# Shaping a nanobody against a molybdopterin oxidoreductase

This site on a molybdopterin oxidoreductase from the Terrabacteria group consists mostly of β-strands, where oily side chains lie beside charged and polar ones. Burying oily surface is generally favorable, but taking water away from polar groups has a cost, and a binder must balance the two.

Target sequence: MGEGTPVLLQTIVEFEGKGFFNPQMLDLRYVVPANRTTGMLYFRAGSTISSLVNVSILRNGQVLRYFPVAADSAIHVSLAIVEEHPAGTVLDVCVAGEGSGLLILDLGYLEV

Starting nanobody: EVQLVESGGGLVQAGGSLRLSCVASGITIEDEVMAWYRQPPGNERDWVATIVDDKTFYADSVKGRFTVSRDNAKNTLYLQMNSLEPEDTATYYCWDIFDDIWGQGTLVTVSS

Here is the predicted structure of the unmutated complex.
């Protein structure tokens, strides 16, 4: 068994919401490398937006998980490695909401 | 114990300047995502500014007038407020976003 390699993806988004049902794709794509399997270790987000936003993780274009973030709040979700993603899997992040403001995202993956 | 303590508030005439300080103990602010918020009398807390690494972000109402910065040697976050207006009257708070720690606030009163 090989060692796990952490992969950390971070971004700062000046978000302008177009509605809770109109998600916007972020430039935060991760593709599982060849000969690797990847699990998601954690997701955290901080929001200065004055209303609820919904952060979605997409797996190959399909919603995998939702992470709602309350107004002026931060969340930190530890994700036990229950869902392993094989080589070539594409993971994307979308955000939906009505308000505007700053969204800070920090995602941790473990490649095995 | 982790604490954030704001200071530097006071009474100032419109057009004047103030510099607020937020001194941290129990954490090292260099690696933190830090924000300033303000709460006008009788109103909700509003986002003012955020600093992430070397990047700064501002609410539209304060852009060009306020500057957030930090001095890592003093473990202190600053808010330089110029061209103050009566609408800037509020209690100002610093926030360590991901640790979810707020200071107790410092009152700024801007008279016309």
């Amino acid at each position: 068994m090989g060692e796990g390699t952490p992969v950390l993806l971070q971004t700062i988004v000046e978000f302008e919401g177009k509605g809770f049902f109109n998600p916007q794709m972020l430039d935060l794509r991760y593709v599982v490398p060849a000969n690797r399997t990847t699990g998601m270790l954690y997701f955290r987000a901080g929001s200065t937006i004055s209303s609820l936003v919904n952060v979605s993780i997409l797996r190959n274009g399909q919603v995998l998980r939702y992470f709602p973030v309350a107004a002026d709040s931060a969340i930190h979700v530890s994700l036990a490695i229950v869902e392993e993603h094989p080589a070539g899997t594409v993971l994307d992040v979308c955000v939906a909401g009505e308000g505007s403001g700053l969204l800070i995202l920090d995602l941790g993956y473990l490649e095995v | 114990e982790v604490q954030l303590v704001e200071s530097g508030g006071g009474l100032v005439q419109a057009g004047g300047s103030l510099r607020l300080s937020c001194v941290a103990s129990g954490i090292t602010i260099e690696d933190e995502v830090m924000a300033w918020y303000r709460q006008p009398p009788g109103n909700e807390r509003d986002w003012v500014a955020t600093i992430v690494d070397d990047k700064t972000f501002y609410a539209d109402s304060v852009k060009g007038r306020f500057t957030v910065s930090r001095d890592n040697a003093k473990n202190t976050l600053y808010l330089q407020m110029n061209s103050l207006e009566p609408e800037d009257t509020a209690t100002y708070y610093c926030w360590d976003i991901f640790d979810d720690i707020w200071g107790q606030g410092t009152l700024v009163t801007v008279s016309s």

Structures and binding outcomes here are all computed, with no experiment behind them. Residues are numbered sequentially along each chain, rather than by an antibody scheme. Each design is made from and compared with the working design, the best so far. CDR1, CDR2 and CDR3 are the nanobody's binding loops.

## Design 1: T50V

What happens when a methyl replaces the hydroxyl of T50 in CDR2?

Prediction: T50V ranks better and becomes the working design. Both residues touch target L102, and valine probably suits that oily neighbor better while keeping threonine's shape. Binder F57 loses contact with target E14.

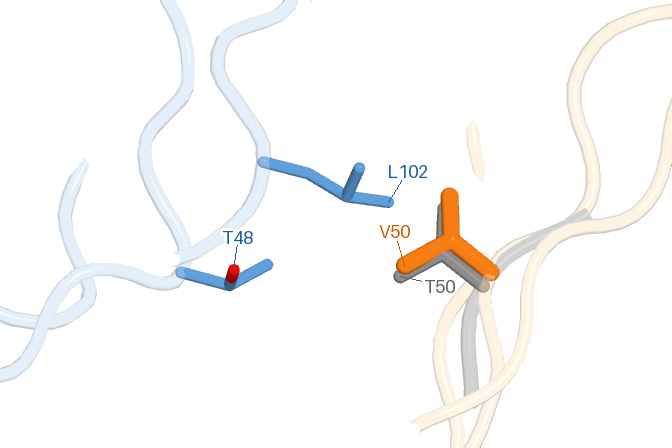
T50V beside target T48 and L102, with the old side chain gray, the new one orange and target residues blue. In every panel, a dashed line is a polar contact in that particular model; the text goes by what most predictions agree on, which may be fewer bonds.

## Design 2: V50M+F57Y

How does CDR2 respond to methionine at 50 and tyrosine at 57?

Prediction: V50M+F57Y ranks far worse and is dropped. Binder V50 and F57 previously met target L102, with F57 also touching I12. No reliable bound arrangement emerges, so contacts cannot separate the two mutations.

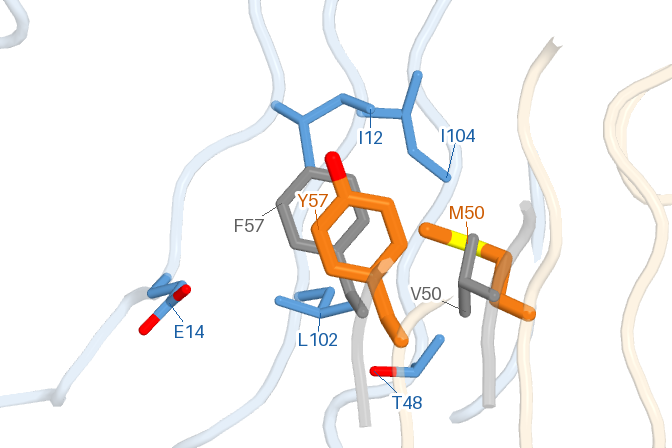
V50M+F57Y with target I12, E14, T48, L102 and I104.

## Design 3: V50F

Does an aromatic ring suit position 50?

Prediction: V50F sends computed binding sharply down, so valine stays. The nanobody cannot be placed with confidence. The ring may be too bulky for the space valine occupies against target L102.

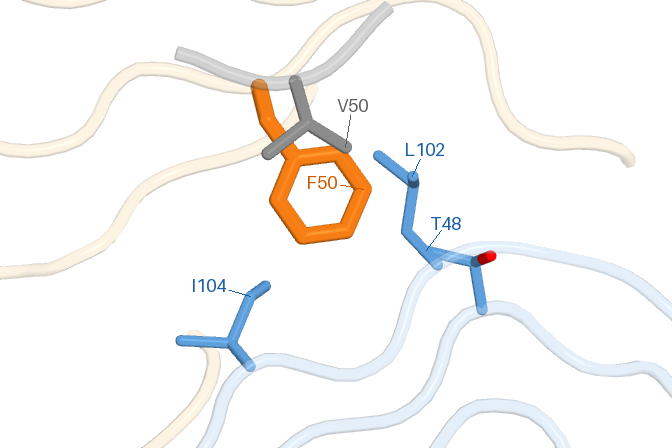
V50F with target T48, L102 and I104.

## Design 4: F98L

What if leucine replaces F98 in CDR3?

Prediction: F98L ranks about the same and is not adopted. Leucine keeps target R44, A45 and I104 but loses G46 and A74. Binder I97 picks up target G46 and I104, and binder F57 regains E14, perhaps compensating.

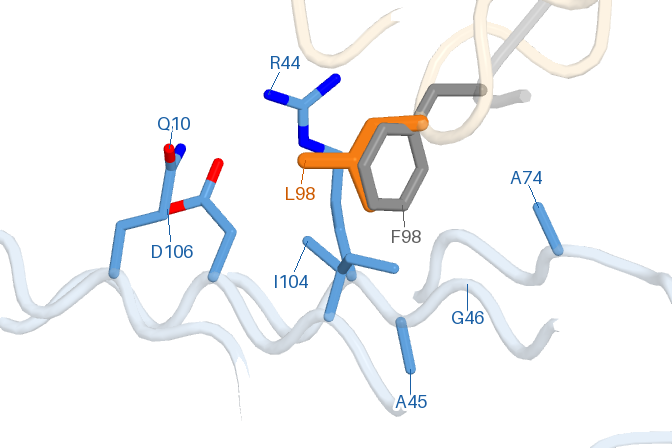
F98L with target residues including R44, A45, G46, A74 and I104.

## Design 5: V52W

How does tryptophan compare with valine at CDR2 position 52?

Prediction: V52W is predicted to improve binding and is carried forward. Valine touches only target I12, whereas tryptophan also reaches Q10, T11 and I104. Its broad ring likely buries more strand surface. Binder I97 gains target I104, while binder F98 trades G46 for D106.

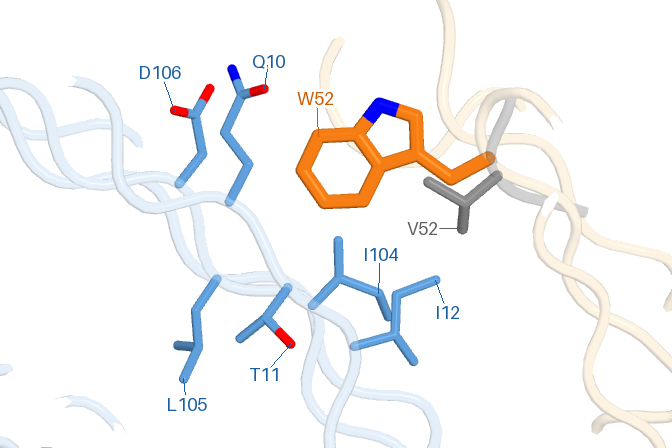
V52W with target Q10, T11, I12, I104, L105 and D106.

## Design 6: F57N

What follows when a small amide replaces the ring at CDR2 position 57?

Prediction: F57N leaves computed binding about level, and phenylalanine stays. Asparagine retains target L102 but gives up I12 and E14, suggesting that those contacts from position 57 contribute little.

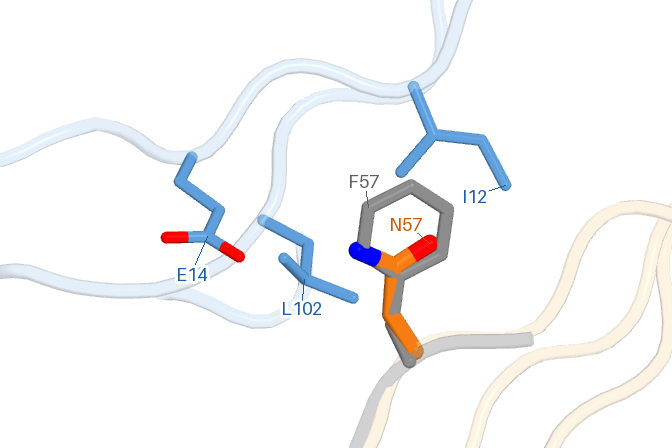
F57N with target I12, E14 and L102.

## Design 7: F98D

What does a negative charge do at position 98?

Prediction: F98D is predicted to destabilize the complex greatly and is discarded. Aspartate forms a salt bridge with target R44 but loses the ring's contacts with A45, A74, I104 and D106. Binder W52 and I97 also let go of I104. The charge pair apparently cannot repay the lost packing.

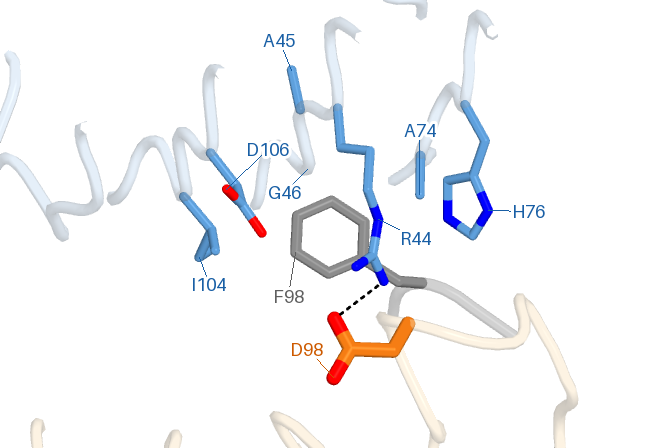
F98D with target residues including R44, A45, I104 and D106.

## Design 8: F98Y

How does adding a hydroxyl to the F98 ring affect the complex?

Prediction: F98Y is predicted to bind far worse and is not kept. Tyrosine preserves most contacts, loses target A74 and hydrogen-bonds to the backbone of target I104. Burying the hydroxyl may be costly, but the contacts do not explain so large a drop.

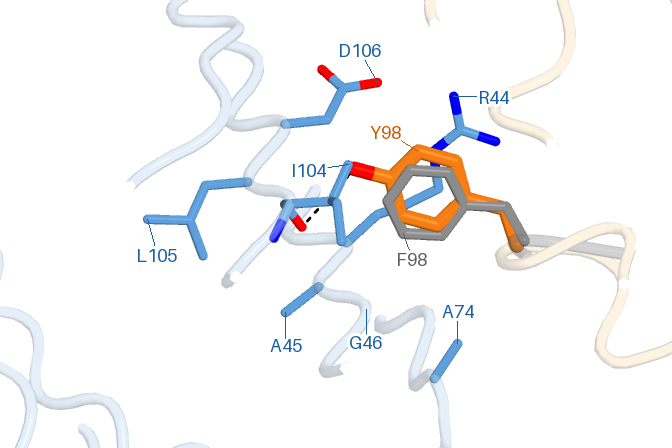
F98Y with target residues including R44, A74, I104 and D106.

## Design 9: K55E+F98Y

What if that tyrosine comes with a charge reversal in CDR2?

Prediction: K55E+F98Y ranks worse, leaving the working design unchanged. Binder K55 only grazes target Q10, and glutamate finds no lasting partner. Tyrosine hydrogen-bonds to the target backbone at I104 and L105 but loses A74 and D106, while binder W52 loses I104. Why the drop is milder than with F98Y alone is unclear.

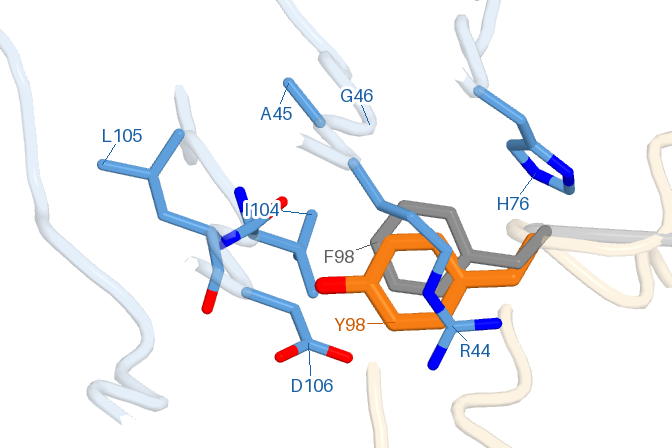
F98Y with target residues including R44, I104 and L105.

## Design 10: V50T+I97L

What comes of restoring threonine at 50 and placing leucine at CDR3 position 97?

Prediction: V50T+I97L is predicted to impair binding severely and is set aside. Binder V50 and I97 previously rested against target L102 and I104, respectively; now no trustworthy complex emerges. The starting design accommodates threonine, so leucine or the combination may be responsible.

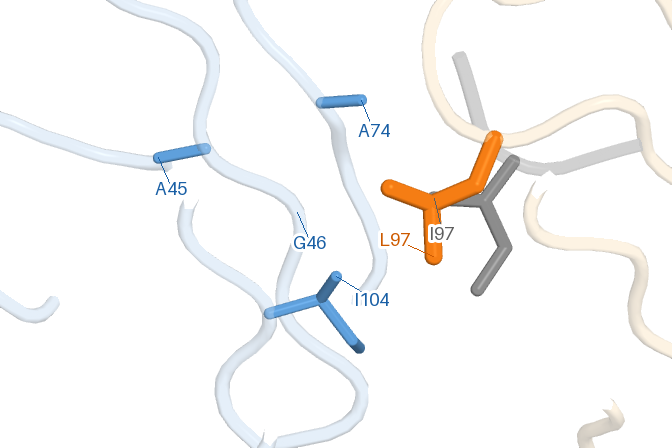
I97L with target A45, G46, A74 and I104.

## Design 11: K55N+F98A

How do shorter side chains at 55 and 98 fare?

Prediction: K55N+F98A ranks far worse and is dropped, with its binding geometry unresolved. Removing the ring that lies against target R44, A45 and I104 plausibly matters more than changing the faint contact with Q10, though neither mutation is tested alone.

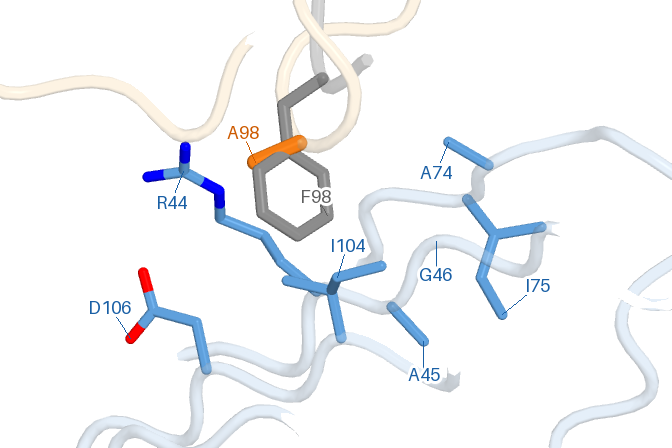
F98A with target residues including R44, A45, A74 and I104.

## Design 12: V50Y

What does tyrosine do at position 50?

Prediction: With V50Y, computed binding goes down steeply, and valine remains. No dependable placement is found. As with phenylalanine, crowding near target L102 is a reasonable inference.

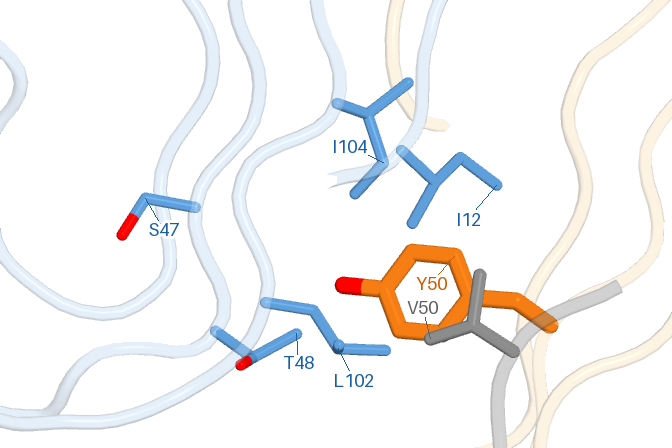
V50Y with target I12, S47, T48, L102 and I104.

## Design 13: V50L+F98Q

How does leucine at 50 combine with glutamine at 98?

Prediction: V50L+F98Q is predicted to bind far worse and is rejected. Without a credible bound structure, the cause remains open: leucine may crowd target L102, or polar glutamine may poorly replace the ring against target A45 and I104.

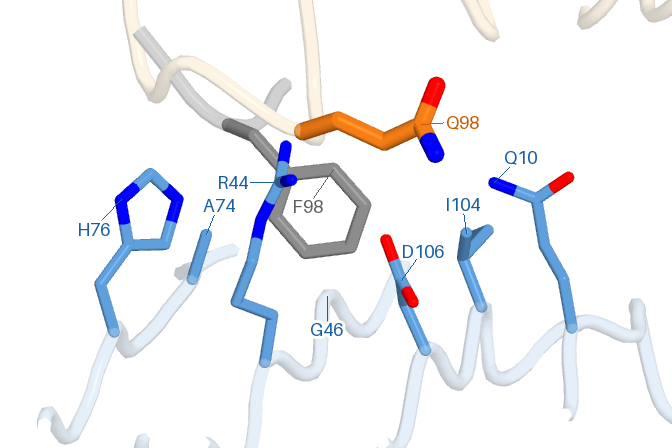
F98Q with target residues including R44, A74, I104 and D106.

## Design 14: V33A+I97V

What happens when V33 in CDR1 and I97 in CDR3 are both trimmed?

Prediction: V33A+I97V is predicted to stabilize the complex and becomes the working design. Both original residues touch target I104. V97 keeps that contact, A33 only brushes it, and binder V50 now reaches it. Smaller side chains may let the loops settle around I104, but neither mutation can be credited alone.

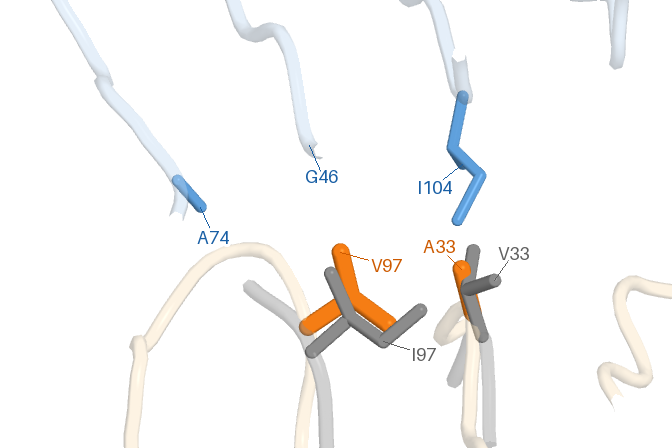
V33A+I97V with target G46, A74 and I104.

## Design 15: W52V+V97I

What if positions 52 and 97 return to their starting residues?

Prediction: W52V+V97I ranks worse, so W52 and V97 stay. Valine at 52 keeps only target I12 from tryptophan's broad footprint, and I97 merely skims G46, A74 and I104. Binder V50 loses I104 and binder F98 loses D106. The loss agrees with design 5, although V97I may contribute.

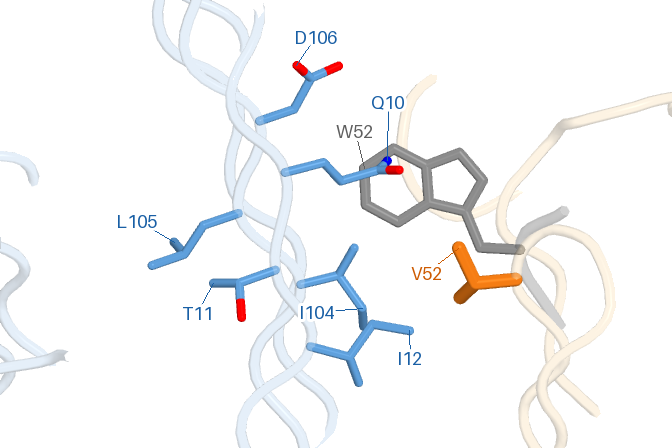
W52V with target Q10, T11, I12, I104, L105 and D106.

## Design 16: F57Y+F98L

How does tyrosine at 57 pair with leucine at 98?

Prediction: F57Y+F98L ranks about the same and is not adopted. Tyrosine keeps target I12, E14 and L102; leucine keeps R44, A45 and I104 but loses D106. Among other shifts, binder D99 gains a salt bridge with target R44, while binder D46 approaches the like-charged target D72. These effects may offset one another.

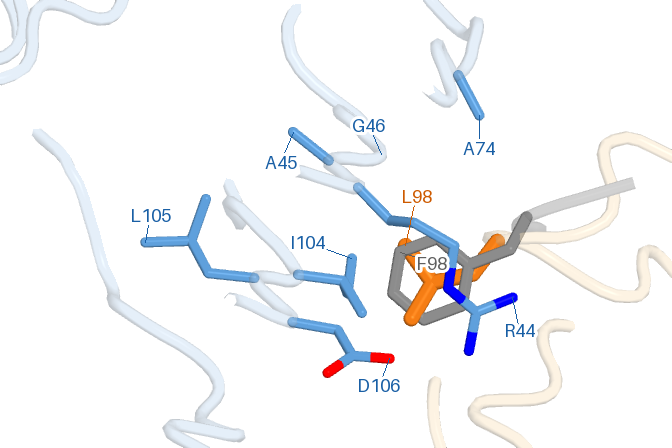
F98L with target residues including R44, A45, I104 and D106.

## The resulting nanobody: V33A+T50V+V52W+I97V

Design 14 is the best overall. It ranks far better than the start, and its interface is predicted with confidence.

Final sequence: EVQLVESGGGLVQAGGSLRLSCVASGITIEDEAMAWYRQPPGNERDWVAVIWDDKTFYADSVKGRFTVSRDNAKNTLYLQMNSLEPEDTATYYCWDVFDDIWGQGTLVTVSS

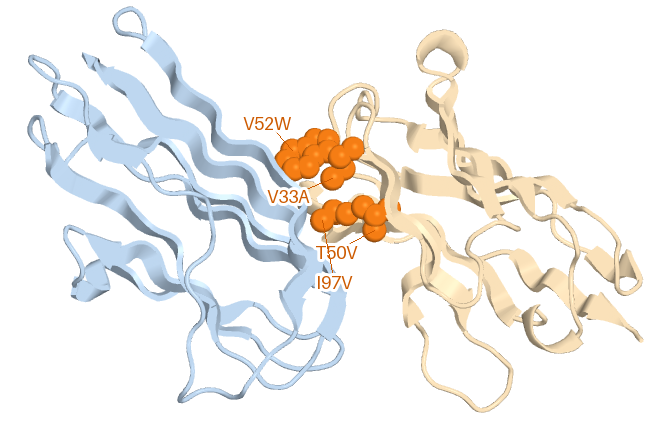
The final complex, with the target pale blue, the binder pale orange and the side chains of V33A+T50V+V52W+I97V as orange spheres.

## What this target wants

The predictions favor a close, nonpolar fit over target I12, L102 and I104. On the binder, that means compact valine at 50, broad tryptophan at 52, and phenylalanine or leucine at 98. Alanine at 33 and valine at 97 are favored as a pair, while position 57 tolerates some variety.

Unmutated binder residues complete the modelled interface. Framework Y37 hydrogen-bonds to target D72, and framework W47 meets T48 and L102. In CDR3, W95 lies against target D72 and S73, and D100 against A74. Their preferences are untested.

The predictions disfavor aromatic rings at 50; methionine and leucine there are also suspect, though tried only alongside other mutations. At 98, they disfavor aspartate and tyrosine, despite the salt bridge or backbone hydrogen bond each adds.